The starting design was a 72-residue minibinder that laid two helices against a UBC core domain-containing protein from Venturia.

Target sequence: MTDPFTAINKEVRTFQIAPPQHISAHPISLYTNPYLWTATITGPPNSPYAGGKFNLTLRLPEDYPTSAPDIRFETKIYHPNVNARGEVGMGTRMGLLTSFEVSKVLMVVYEVLIMPEVEDAVEKGVAEVYEEDLAEFEKVAGLWTRRFAMG

Starting binder sequence: MSSPEKLTEEQFQELAKLIREKRRRARRRGRSSRRFRRIRRLLIPLFALVFRAYQTGREFDFEAFKALLDSI

This is the structural model for those sequences.
Amino acid sequence: MTDPFTAINKEVRTFQIAPPQHISAHPISLYTNPYLWTATITGPPNSPYAGGKFNLTLRLPEDYPTSAPDIRFETKIYHPNVNARGEVGMGTRMGLLTSFEVSKVLMVVYEVLIMPEVEDAVEKGVAEVYEEDLAEFEKVAGLWTRRFAMG
Amino acid sequence: MSSPEKLTEEQFQELAKLIREKRRRARRRGRSSRRFRRIRRLLIPLFALVFRAYQTGREFDFEAFKALLDSI
């Protein structure tokens, strides 16, 4: 089992050499706190988030990558799985992972943006709109993207 | 012609759309049906497979996978 610092450095190199499409990430300050990361996700094409840039922070646990990091959206987003404090509900998708490297976790976030997980919703009202009135959901999500994520 | 190369952006978007639509349909039909709830859940790892193949640029047989989705 690789120690957390070795695993962190491997992921730093992953994002330098071969980052996932639409995702960038790095520690805010590798030397002072390698467990605190910033990331940017570009909104998926053909979604109401298209053209948006969404900033996130990740707090890696002491046993990284064995346990999942804490993840927060810093950019406001209208989505069933993200609440007003930027907290993300995606336990069902995270439960499919065997390890929680930053790249894997951020890919799960991107997947949830494309395909919301209503069972993990942290904004029940938004989830209801998504389920019952997709056109209204996409309209509001697009309005929020233009207002908060294109700036 | 069709060969198992890397997924193009258009191919990825087409598969993603198909999976989203099938999942939304299965959820609506599965509110009282265990079978459709199971189908809905199976679509999660299938989407992850397509997405990971697209993100990493691995070879992926678009036509075979689309046929698989149509059979579900």

The binder's Phe12, Arg20, Phe47 and Phe51 covered a largely nonpolar target surface spanning Met107, Tyr110, Ile114 and Met115. Alongside, its Arg23, Arg27, Arg40 and Arg41 formed salt bridges among the target's Glu117, Glu119 and Glu131. All structures and binding effects here were computed, and only experiments could confirm them.

## Arg20 to lysine

Replacing binder arginine 20 with lysine left predicted binding unchanged. In the first helix, arginine had rested on the target's Met115. Lysine kept that contact and the positive charge, and also packed against Ile114 and hydrogen-bonded to its backbone, without evident benefit.

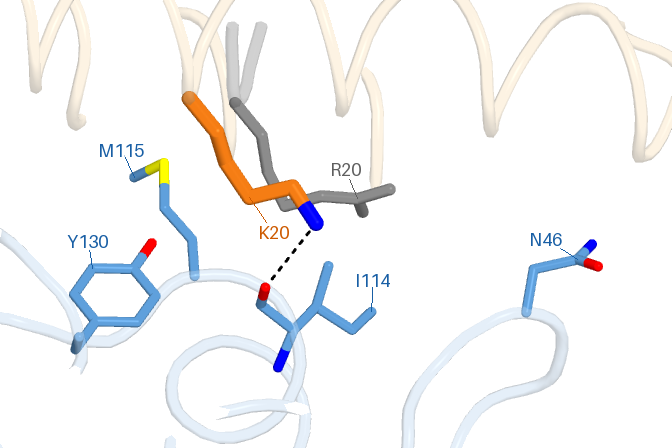
Arg20 (gray) replaced by lysine (orange), with target residues Asn46, Ile114, Met115 and Tyr130 in blue. In every panel, a dashed line is a polar contact in that particular model; the text counts only contacts that most of the models share.

## Tyr54 to phenylalanine

Changing tyrosine 54 to phenylalanine, in the binder's second helix, scored level with the running best. Tyrosine had only grazed the target's Gln21, whereas phenylalanine lay against it. The hydroxyl group appeared dispensable.

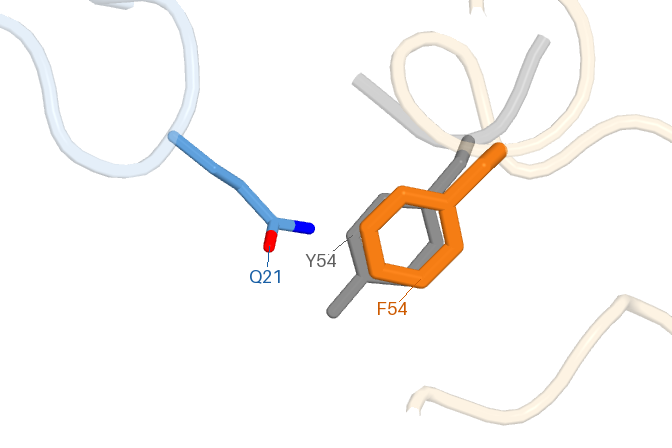
Tyr54 to phenylalanine, with target Gln21.

## Arg27 to alanine

Predicted affinity held steady when binder arginine 27 became alanine. Arginine had touched the target's Val118 and paired with Glu131, while alanine made no lasting contact. Exposed salt bridges often contribute little because water competes for both charges, which may have applied here.

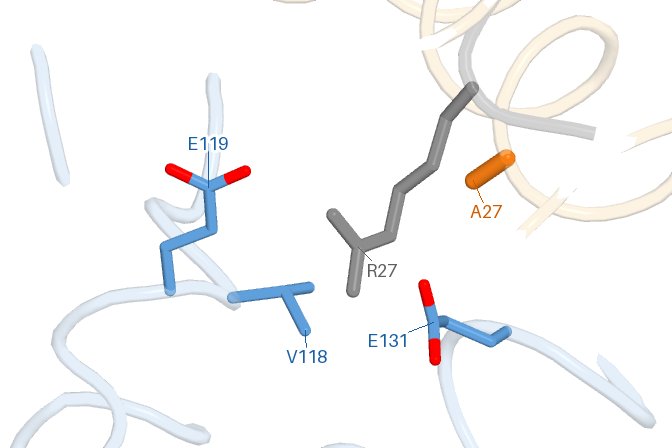
Arg27 to alanine, with target Val118, Glu119 and Glu131.

## Arg40 to glutamine

Replacing binder arginine 40 with glutamine made no difference to predicted binding. Salt bridges from the second helix to the target's Glu117 and Glu119 gave way to a faint touch on Glu119, suggesting that these pairings were also expendable.

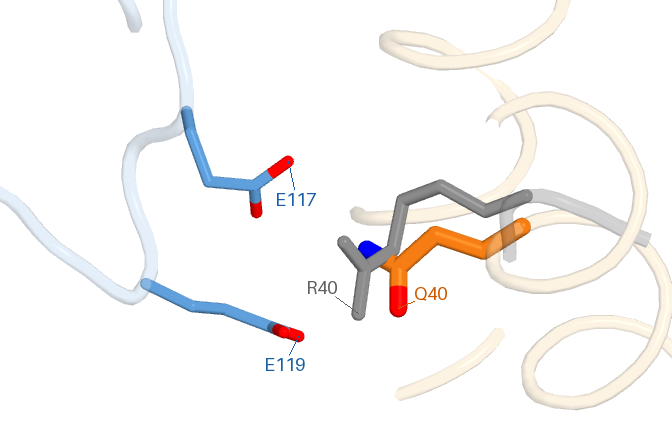
Arg40 to glutamine, with target Glu117 and Glu119.

## Arg23 to glutamine

The variant changing arginine 23 to glutamine scored on a par with the running best. Both binder side chains leaned on the target's Met115. Glutamine gave up a salt bridge to Glu117 but removed a positive charge near the target's Arg93, and the effects may have cancelled.

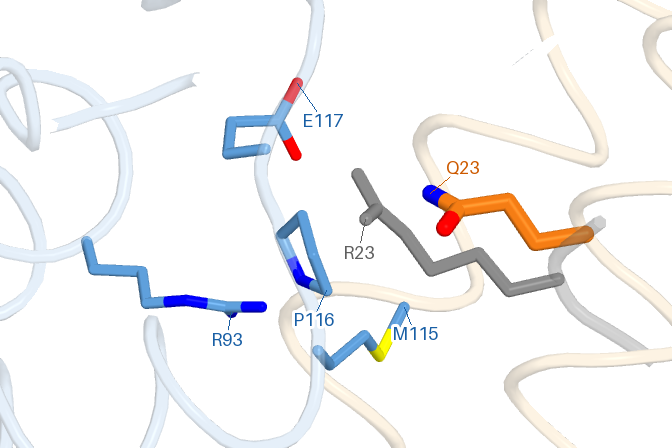
Arg23 to glutamine, with target Arg93, Met115, Pro116 and Glu117.

## Arg20 to methionine

With binder arginine 20 changed to methionine, predicted binding was unaffected. The flexible, uncharged chain preserved contact with the target's Met115 and reached Ile114 too. In the starting design, this position seemed not to need a charge.

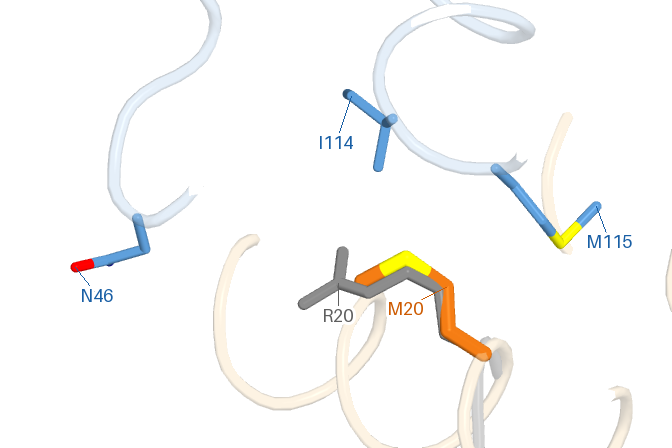
Arg20 to methionine, with target Asn46, Ile114 and Met115.

## Phe51 to leucine

Replacing phenylalanine 51 with leucine was predicted to boost binding, and this variant became the running best. From the binder's second helix, phenylalanine had contacted the target's Met107, Tyr110 and Glu111. Leucine exchanged Met107 for Ile114.

The first helix also settled differently. Binder Ile19 met the target's Met115, and Arg20 lay against Tyr130 and hydrogen-bonded to its backbone, while Phe12, Gln13 and Arg23 lost packing contacts. The smaller nonpolar side chain may have allowed a better overall seating.

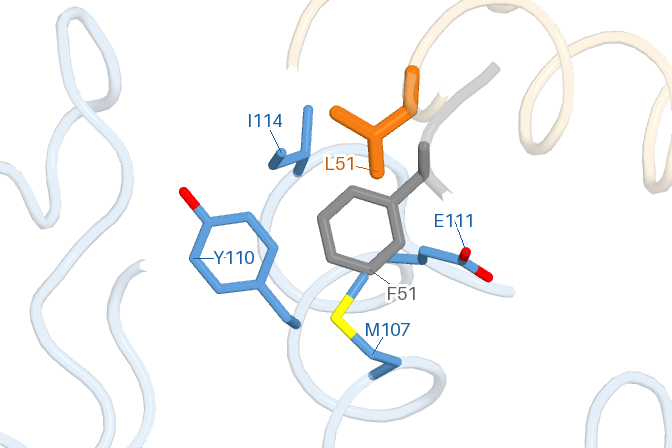
Phe51 to leucine, with target Met107, Tyr110, Glu111 and Ile114.

## Arg20 to leucine

Changing binder arginine 20 to leucine scored far below the running best, and no reliable bound arrangement emerged. Arginine had by now been lying against the target's Met115, Tyr130 and Leu134, with hydrogen bonds to the backbone of Tyr130 and Glu131.

Leucine's side chain cannot form such bonds, but neither can that of methionine, which had been tolerated earlier. Either the position had become more demanding alongside Leu51, or a shorter, branched chain fitted poorly.

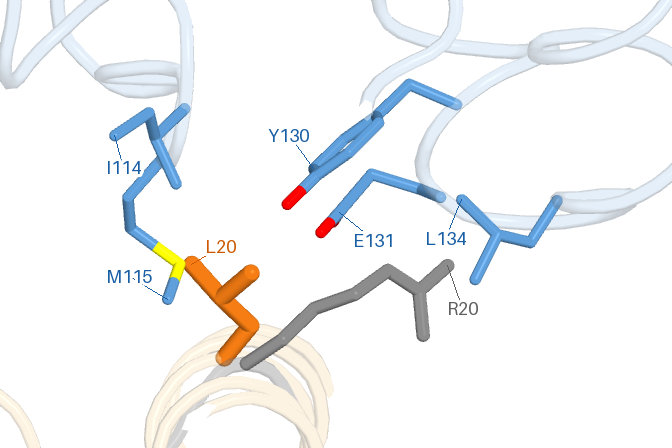
Arg20 to leucine, laid onto the earlier design's pose, with target Ile114, Met115, Tyr130, Glu131 and Leu134.

## Ile44 to lysine

Predicted affinity was much lower when binder isoleucine 44 became lysine, and the variant could not be placed on the target with confidence. Isoleucine, in the second helix, had nestled against the target's Arg93 and Leu96. Its Arg93 contact had lapsed harmlessly in earlier variants, so the likelier problem was introducing a positive charge beside that arginine and a nonpolar leucine.

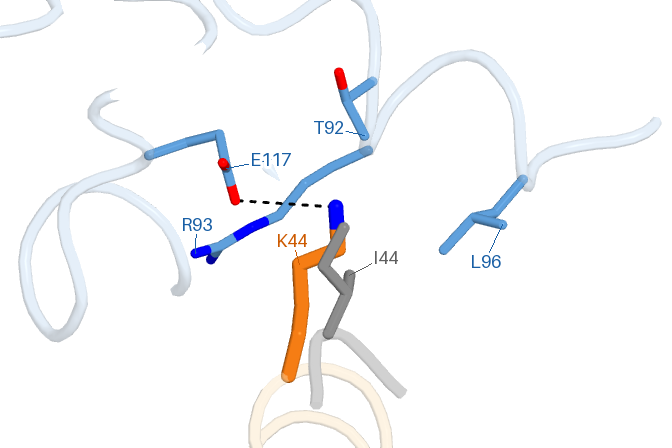
Ile44 to lysine, with target Thr92, Arg93, Leu96 and Glu117.

## Glu9 to glutamine

Replacing glutamate 9 with glutamine greatly improved predicted binding, giving a new running best that retained Leu51. Near the start of the binder's first helix, both side chains touched and hydrogen-bonded to the target's Asn46.

Elsewhere, binder Arg27 gained contact with Glu119 and binder Pro45 with Leu96, while Arg20 lost its bond to the Glu131 backbone and Arg40 its bridge to Glu119. These shifts did not readily explain so large a gain. Removing a negative charge may have suited the acidic target surface.

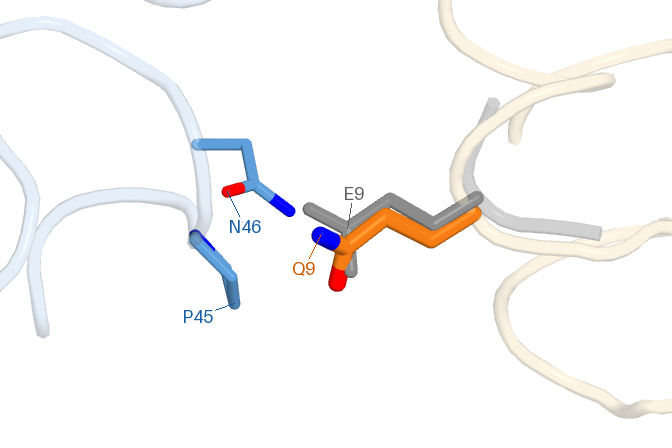
Glu9 to glutamine, with target Pro45 and Asn46.

## Arg52 to lysine

Binder arginine 52 to lysine left predicted affinity where it was. Although this second-helix arginine had paired with the target's Glu111 at the start, it had no persistent contact in the running best, and lysine made none either.

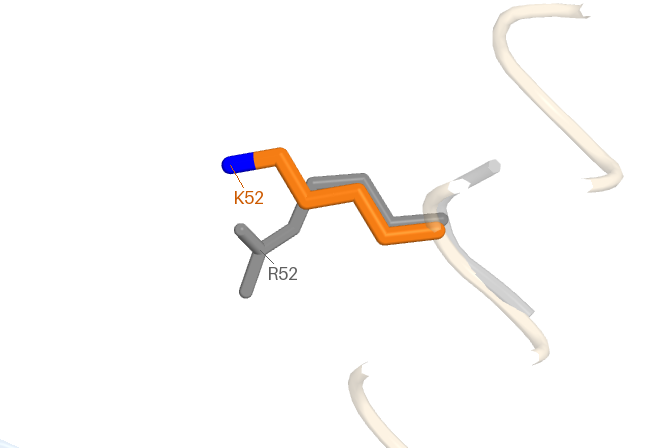
Arg52 to lysine, with no target residue close enough to draw.

## Ala48 to serine

Changing binder alanine 48 to serine scored about the same as the running best. Alanine had just brushed the target's Arg93 and Glu111, and serine hydrogen-bonded to both. The new bonds perhaps only repaid the cost of stripping water from these polar groups.

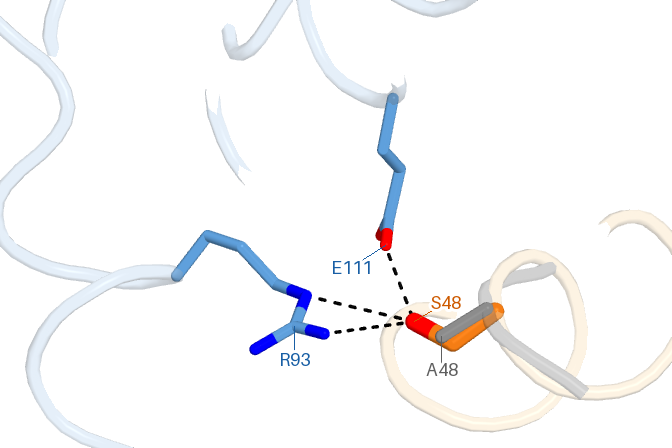
Ala48 to serine, with target Arg93 and Glu111.

## Ala16, Arg23 and Thr56

One variant combined alanine 16 to valine, arginine 23 to lysine and threonine 56 to arginine. Predicted binding was improved, and all three replacements joined Gln9 and Leu51 in the running best.

Binder Ala16 had scarcely reached the target's Met115, whereas valine packed against both Ile114 and Met115. Lys23 paired with Glu117 where arginine had paired with Glu119, and position 56 made no stable contact before or after. Binder Arg40 also gained bridges to both glutamates, while Arg20 left Met115 and Pro45 left Leu96. Fuller nonpolar packing was a plausible cause, but no replacement was tested alone.

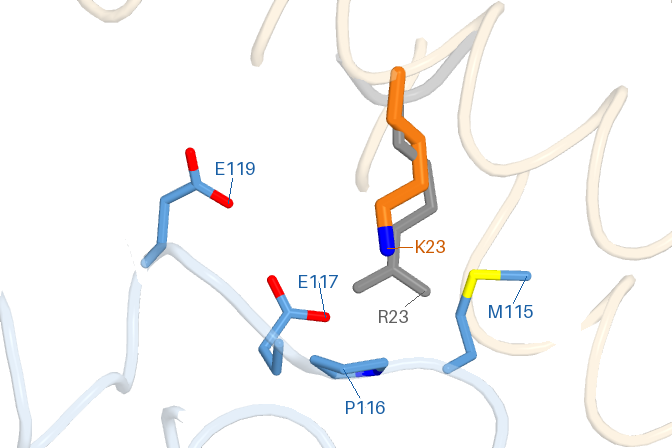
Arg23 to lysine, with target Met115, Pro116, Glu117 and Glu119.

## Arg34 to proline

Predicted binding was unchanged on replacing binder arginine 34 with proline. Neither residue engaged the target. Proline often disrupts helices, but it may have been accommodated because this site lay near the beginning of the second helix.

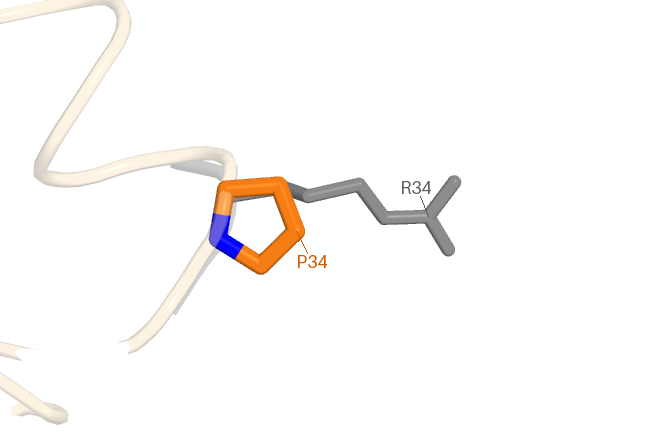
Arg34 to proline, with no target residue close enough to draw.

## Leu42 to isoleucine

Leucine 42 to isoleucine, also in the binder's second helix, scored neither above nor below the running best. These similarly sized nonpolar residues both lacked steady target contacts, consistent with a neutral exchange.

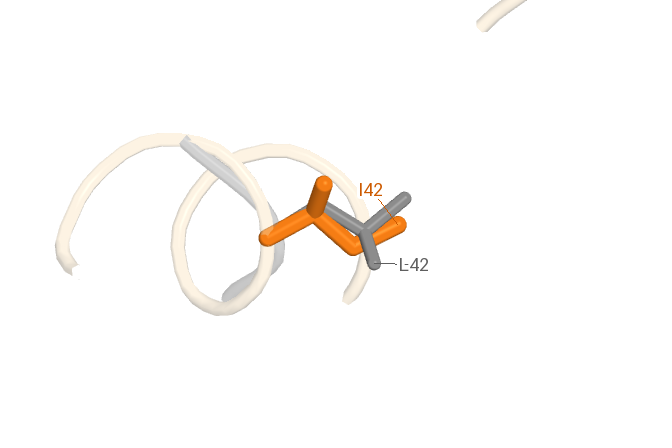
Leu42 to isoleucine, with no target residue close enough to draw.

## Arg40 to aspartate

Replacing binder arginine 40 with aspartate left predicted affinity essentially the same. Arginine had hydrogen-bonded to the target's Thr92 and bridged to Glu117 and Glu119, whereas aspartate placed a like charge near both glutamates. Binder Arg20 and Lys23 gained contact with Met115, but Arg20 and Arg24 lost other interactions. The contacts did not explain this tolerance, though it agreed with the earlier glutamine result.

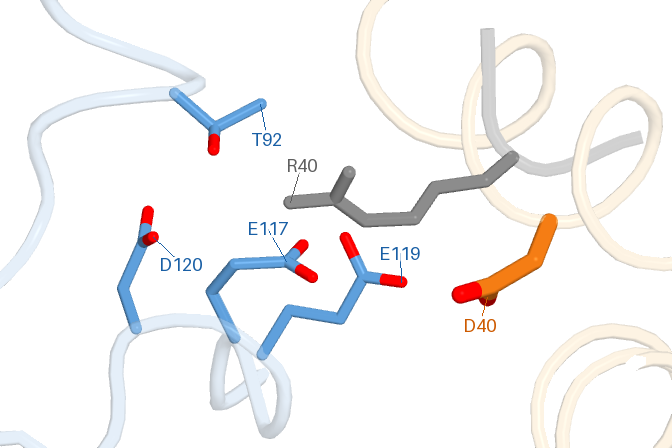
Arg40 to aspartate, with target Thr92, Glu117, Glu119 and Asp120.

## What the predictions favored

The best design overall carried Gln9, Val16, Lys23, Leu51 and Arg56. Its predicted binding was far better than that of the start, with a confidently modelled interface.

Final binder sequence: MSSPEKLTQEQFQELVKLIREKKRRARRRGRSSRRFRRIRRLLIPLFALVLRAYQRGREFDFEAFKALLDSI

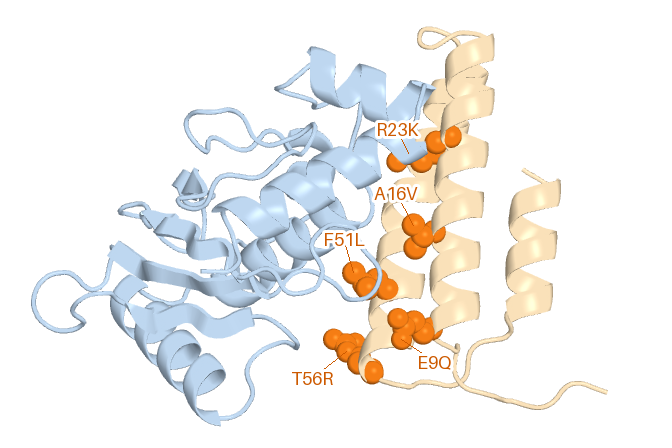
The final complex, with the target pale blue, the binder pale orange and side chains that differ from the start as orange spheres.

The predictions favored nonpolar coverage of the target's Tyr110, Ile114 and Met115, supplied by binder Phe12, Val16, Ile19, Phe47 and Leu51. Among these, only the advantage of leucine over phenylalanine at position 51 was isolated. Beside the target's Asn46, neutral glutamine at binder position 9 was strongly preferred to glutamate.

Once Leu51 was present, the predictions supported keeping the long, hydrogen-bonding Arg20 by the target's Tyr130 and the nonpolar Ile44 near Arg93 and Leu96. Leucine at 20 and lysine at 44 were the replacements to avoid. Salt bridges from binder positions 23, 27 and 40 appeared individually dispensable, and added hydrogen bonds at 48 brought no predicted gain.